Side-chain replacements in a minibinder against a Ryr domain-containing protein

The target is a ryanodine receptor Ryr domain-containing protein from Ectothiorhodospira shaposhnikovii: MLDILGIARVAHETNRAYCRSLGDASQPSWRDTPGWQVDSAAKGVLAIRDGSVTKPEQSHENWLKEKEETGWKYGPEKDPDKKLHPCMVPFSKLPKEQQMKDHLFFAVVTTLLQKV

The starting design is a 68-residue minibinder: QELSDEEVAELIVLAMKKFAETGGDAKEVVEAFLKNQKSLLENPDEDSPDYSFAKSMVEVLEEYLAKQ

Co-folded model of the target and the binder:
Amino acid sequence: MLDILGIARVAHETNRAYCRSLGDASQPSWRDTPGWQVDSAAKGVLAIRDGSVTKPEQSHENWLKEKEETGWKYGPEKDPDKKLHPCMVPFSKLPKEQQMKDHLFFAVVTTLLQKV
Amino acid sequence: QELSDEEVAELIVLAMKKFAETGGDAKEVVEAFLKNQKSLLENPDEDSPDYSFAKSMVEVLEEYLAKQ
Repeated sequence: MLDILGIARVAHETNRAYCRSLGDASQPSWRDTPGWQVDSAAKGVLAIRDGSVTKPEQSHENWLKEKEETGWKYGPEKDPDKKLHPCMVPFSKLPKEQQMKDHLFFAVVTTLLQKV
Repeated sequence: QELSDEEVAELIVLAMKKFAETGGDAKEVVEAFLKNQKSLLENPDEDSPDYSFAKSMVEVLEEYLAKQ
């Protein structure tokens, strides 16, 4: 049975495989993923299911709004202690590889929601 | 209760098929996945969940590409 967490798992593993293809092995397997990240992925799936996200760009815009509201700012390198993140730019200014992550998430989620 | 690694790999391929149908660069992404997953098999930690998942991914992705 394919539920919201199952969809989130497939989206996570897709992103993980994509990141690794770019040389970034930093994402844990789903089994080792911390609860906050599981929750974040599930919320992303729900946002697409509920119609509040209808384009890949909106996932980024929602992420950006949340980071801004919790005190994060742009920095060229990720620094959680200083709340700096290199992706705190508009979607159109993201590197194409980062834009692809949002496109892949959207494609996986919309495809798998149709199976339920 | 949980999806198997094989089921996850099959669902990823299903999503890539749909991504391609909507104009996405599915072939390039699948080829990149395959290259990376094959590299995991070349340096095996056979007890690792990454190794088991990589075996499933390679099998399913190669089958997908063979049909293109």

The site is largely helical, formed by the target's N-terminal region and its segment from M100 to K115. It combines nonpolar residues such as V10, Y18, L104 and V108 with charged ones such as R9, R16, R31 and K115. The binder meets it mainly through its first helix, with further contacts from the second and third. All structures and binding outcomes here are predictions from modeled complexes, not measurements. Each variant is made from and compared with the current lead, initially the starting design.

The first variant, M16->R with F33->V, is a far poorer predicted binder and yields no reliable pose. In the lead, binder M16 rests on target L104, and F33 on target T14, A17 and Y18. A charge beside leucine and the loss of an aromatic ring could each be responsible.

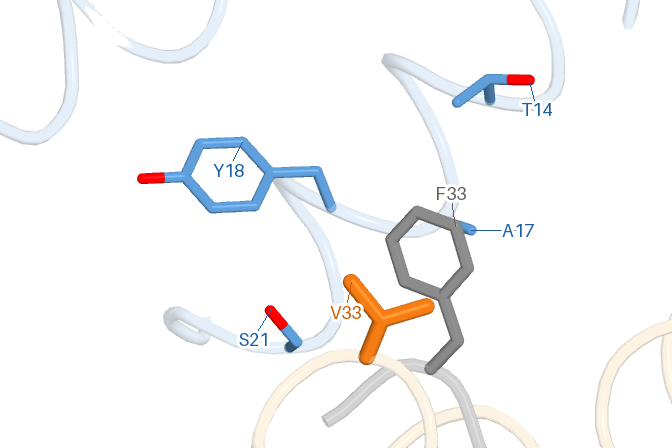
F33->V is shown with target T14, A17, Y18 and S21, with the old side chain in gray, the new one in orange and target residues in blue. Each close-up shows one of several predicted models, with close polar atoms joined by dashes; the text follows the consensus of the predictions, so the two can differ.

D5->I, in the first helix, is predicted to be strongly deleterious. The aspartate forms salt bridges with target R9 and R31, whereas isoleucine finds no lasting partner. The binder shifts, picking up some contacts but losing the backbone hydrogen bond from its L3 to target R9. The acid probably helps hold this end in place.

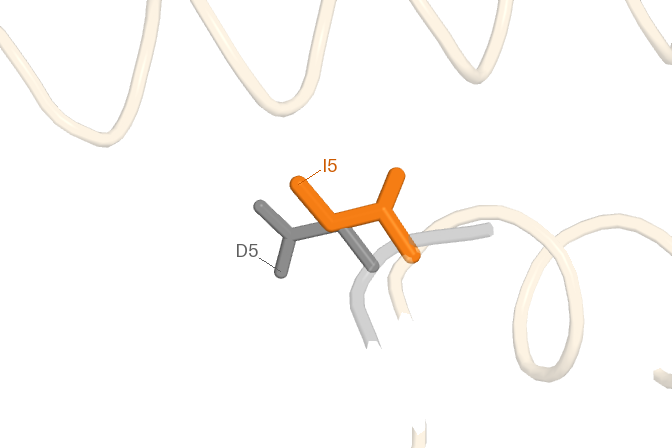
D5->I is shown with the old binder laid onto the new pose and no target residue near enough to draw.

P49->L, in the third helix, comes out behind in the prediction. Leucine lies against target R31, which the proline only grazes. This added contact does not explain the loss.

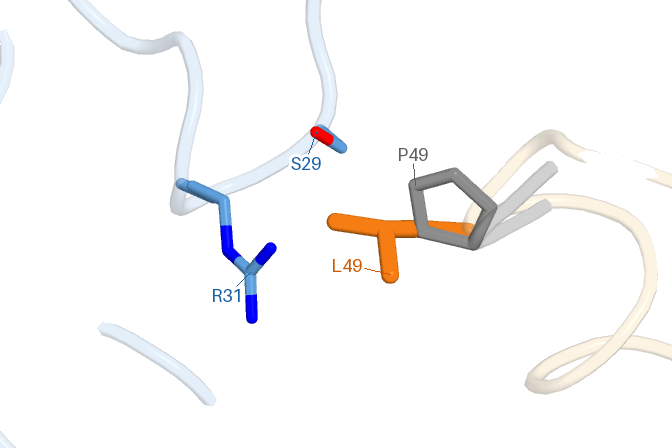
P49->L is shown beside target S29 and R31.

M16->I with D50->E is expected to give a weaker binder. Glutamate keeps the salt bridge to target R16, but the shorter, branched isoleucine loses methionine's contact with target L104. Binder F19 also leaves L104, and binder L40 leaves target R20. Lost packing is a plausible cause, although the replacements are not separated.

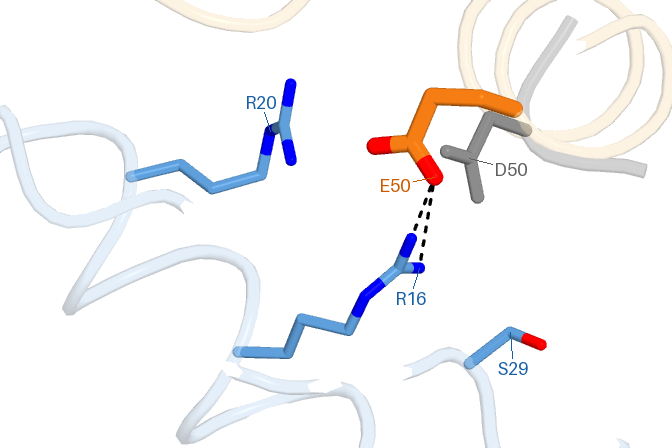
D50->E is shown with target R16, R20 and S29.

D50->A alone is a large predicted loss, with no dependable placement of the binder. Alanine cannot form aspartate's salt bridge to target R16, which suggests that this charge pair anchors the third helix.

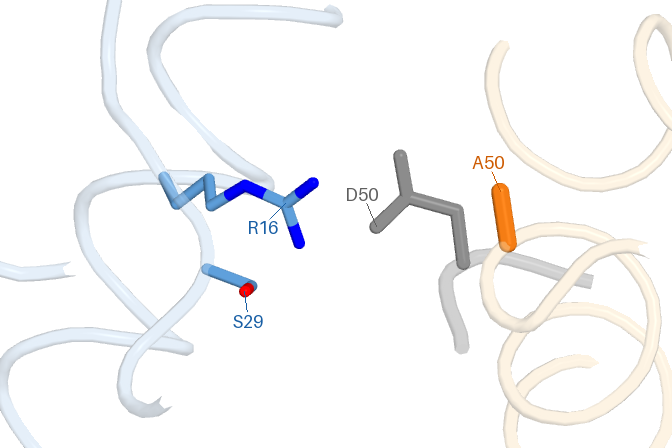
D50->A is shown near target R16 and S29.

L14->E with K18->N gives a better predicted binder and becomes the current lead. Both original first-helix residues lie against target T111. E14 instead contacts target K115 and forms a salt bridge with it, while N18 stays on T111 and adds a hydrogen bond, although binder L11 loses target L2. Polar partners appear to suit this edge of the site, but neither replacement can be credited alone.

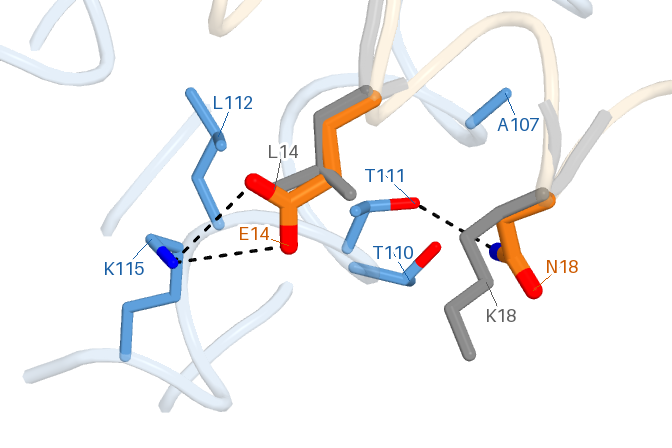
L14->E and K18->N are shown with target A107, T110, T111, L112 and K115.

P49->D is predicted to be neutral and is not kept. In this lead the proline rests on target R31, and aspartate trades that contact for a salt bridge. An exposed charge pair may gain little over the same groups in water.

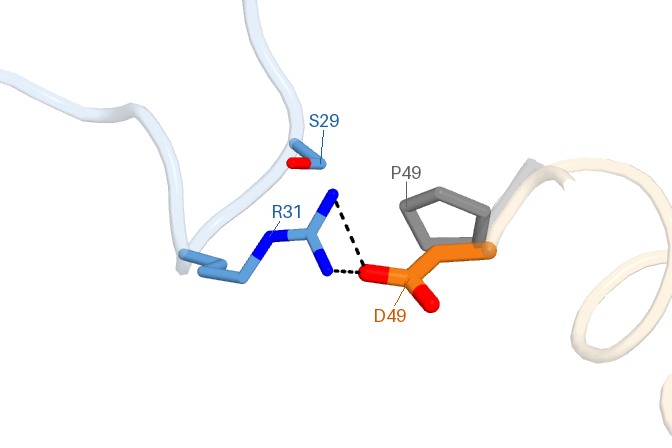
P49->D is shown beside target S29 and R31.

A15->L with M16->W falls far behind in the prediction, and no credible pose emerges. Binder A15 sits against target V108 and T111, and M16 against target L104. Enlarging both probably crowds a closely fitted stretch of the first helix.

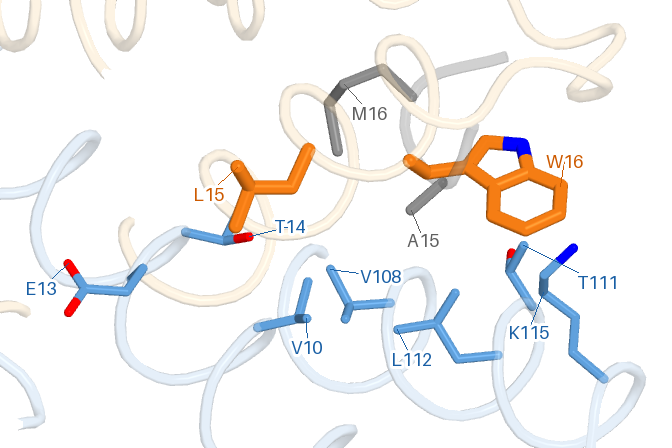
A15->L and M16->W are laid onto the earlier design's pose, among target residues including T14, V108 and T111.

L3->F with F19->V is expected to be a much weaker binder, also without a reliable pose. Binder L3, in the N-terminal loop, bonds to target R9 through its backbone, which phenylalanine could in principle still do. Binder F19 spans target M100, L104 and A107, a nonpolar patch that valine is probably too small to cover.

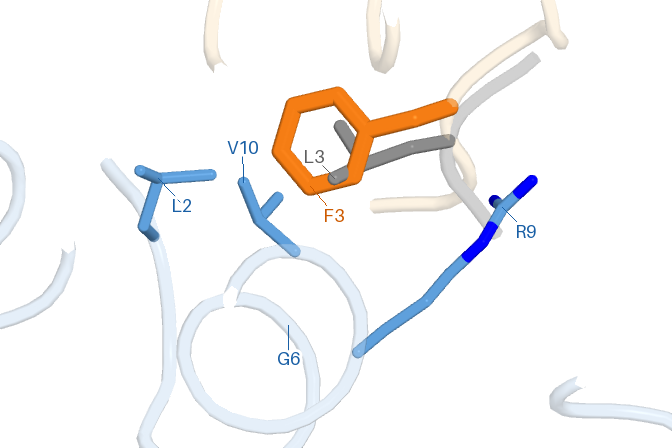
L3->F is shown with target L2, G6, R9 and V10.

F19->V with Q37->L is predicted to be strongly deleterious. V19 retains only target A107, and binder M16 loses target L104, though binder I12 gains target V10. In the second helix, position 37 merely brushes the target with either side chain. Since both F19->V variants fare badly, the missing ring is the likely cause.

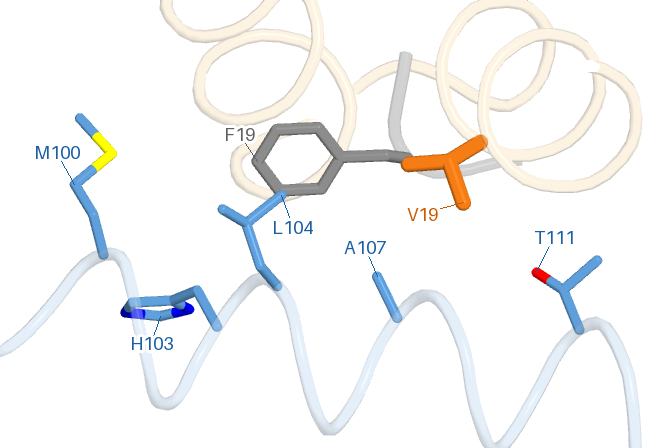
F19->V is shown with target M100, H103, L104, A107 and T111.

M16->F alone makes a far poorer predicted binder. The ring keeps target L104 and reaches target T14, but binder V8 and I12 come off target E13, and binder L40 off target R20. A rigid ring may wedge the surfaces apart where flexible methionine fits.

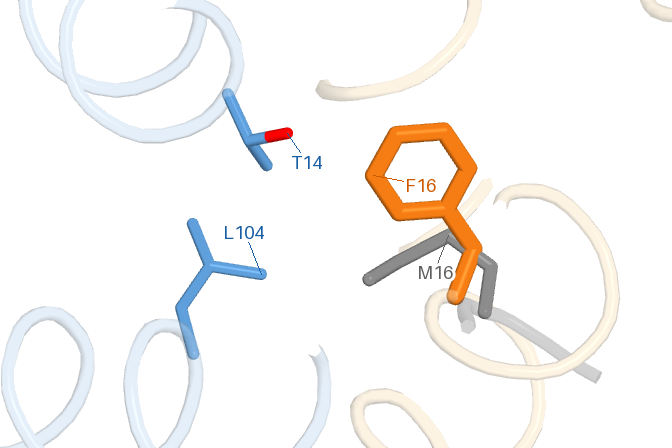
M16->F is shown with target T14 and L104.

E14->V with A15->R is a large predicted loss and leaves the pose unresolved. Valine cannot keep the salt bridge to target K115, and arginine puts a long, charged chain where alanine meets target V108 and T111. Either could disrupt the interface.

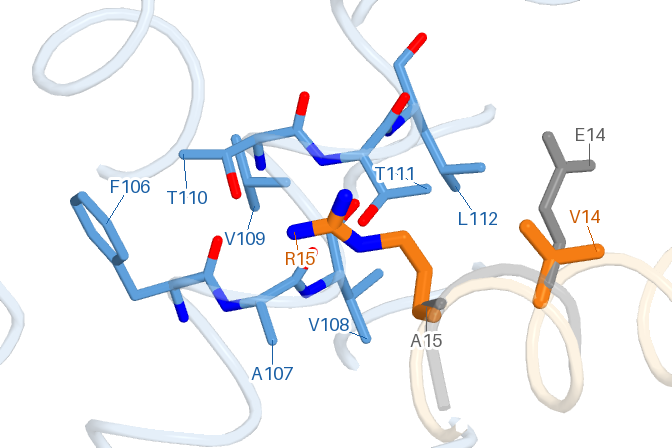
E14->V and A15->R are laid onto the earlier design's pose, beside target F106 through L112.

F33->W comes out ahead in the prediction and is carried forward. Tryptophan contacts the same target residues as phenylalanine, T14, A17 and Y18, and its larger ring probably covers them more fully. Elsewhere, binder F19 gains target H103 and binder D50 adds a salt bridge to target R20.

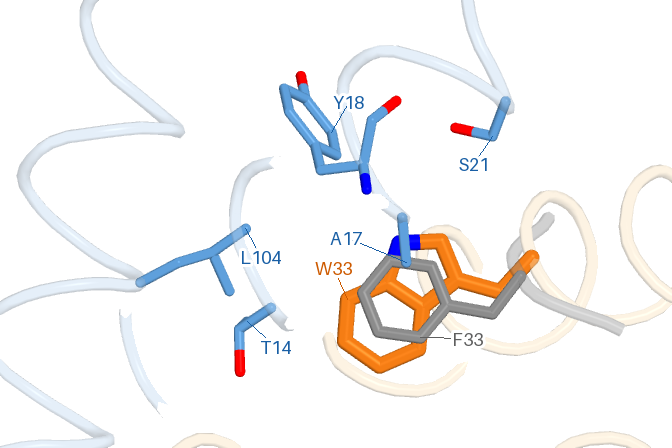
F33->W is shown with target T14, A17, Y18, S21 and L104.

F53->M, in the third helix, leaves predicted binding about the same and is not adopted. Methionine rests on target E13, which the phenylalanine only skims in this lead. A nonpolar contact with a charged side chain may be worth little.

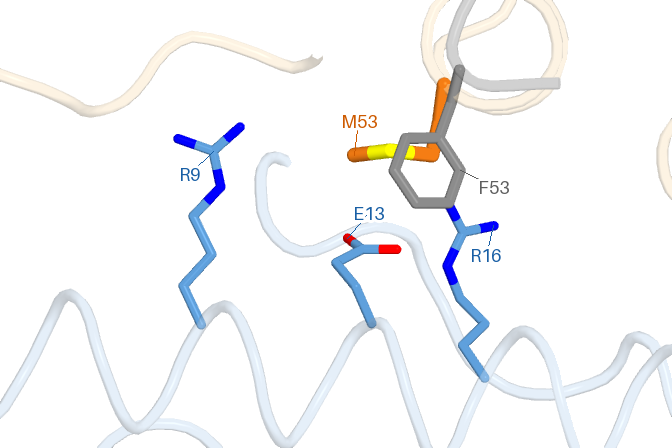
F53->M is shown with target R9, E13 and R16.

Q1->S with V29->L is predicted to be beneficial, and both replacements enter the current lead. Binder position 1 hardly meets target M1 before or after. In the second helix, L29 keeps valine's contact with target M100 and extends to target Y18. Binder W33 now reaches target L104, L3 meets target G6, and N36 gains a hydrogen bond to target R20, while the recently gained F19 and D50 contacts disappear. Fuller nonpolar packing is the likelier explanation, though V29->L is not tested alone.

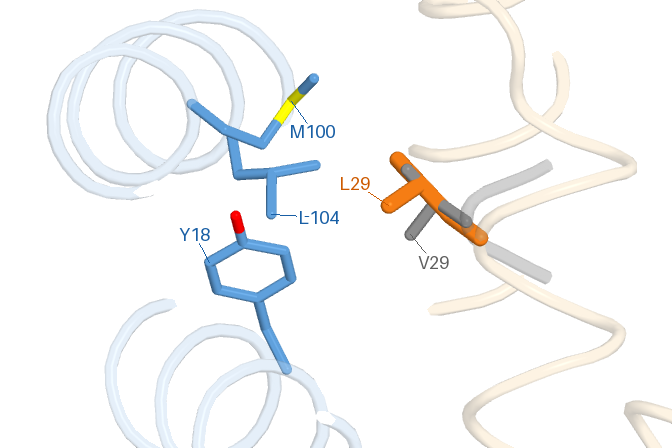
V29->L is shown with target Y18, M100 and L104.

E14->V with D50->L comes out far behind in the prediction. The salt bridges to target K115 and R16 both vanish, with V14 only grazing target T111 and L50 making no lasting contact. Binder N36 also loses a hydrogen bond to target R20, and L40 its packing there. New contacts with target L2 evidently do not compensate for the two missing acids.

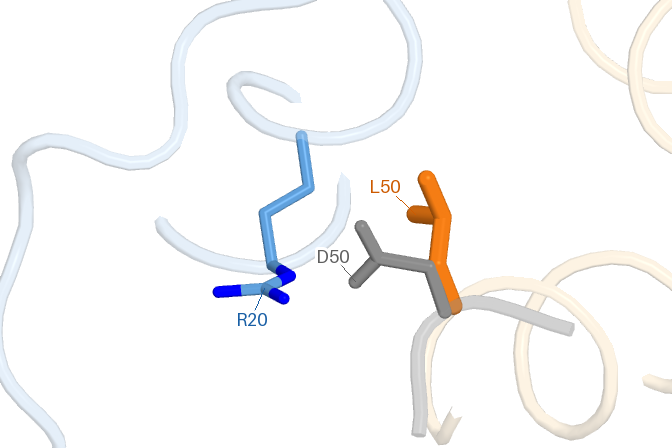
D50->L is shown near target R20, with the old binder laid onto the new pose.

The best design carries Q1->S, L14->E, K18->N, V29->L and F33->W. It has a confidently modeled interface and is a far better predicted binder than the starting design: SELSDEEVAELIVEAMKNFAETGGDAKELVEAWLKNQKSLLENPDEDSPDYSFAKSMVEVLEEYLAKQ

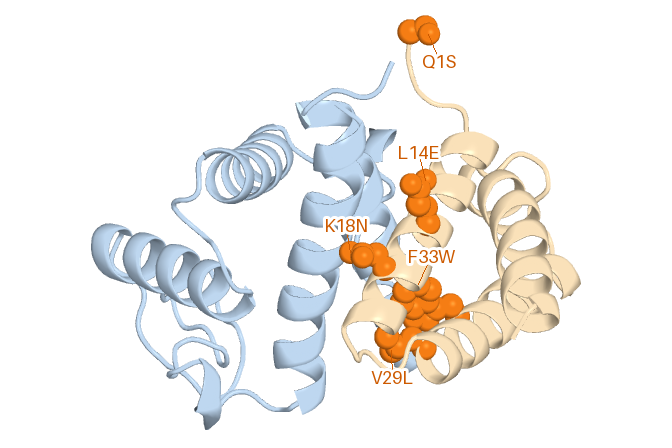
The final complex is shown with the target in pale blue, the binder in pale orange and the side chains that differ from the start as orange spheres.

Against this target, the predictions favor a closely fitted nonpolar core bordered by acids. In the core, they favor tryptophan at binder position 33 over target T14, A17 and Y18, and methionine at 16 against target L104. Evidence from paired replacements also supports phenylalanine at 19, leucine at 29 and a small alanine at 15. Binder V8, L11 and I12 supply further packing but are untested.

At the border, the predictions favor acids at binder positions 5 and 50, facing target R9 and R16. They also favor E14 and N18 together, facing target K115 and T111. They disfavor nonpolar replacements for these acids, shrinking the aromatics at 19 and 33, and bulky or charged residues at 15 and 16. Extra contact alone is not enough, as the replacements at 49 and 53 bring no predicted gain.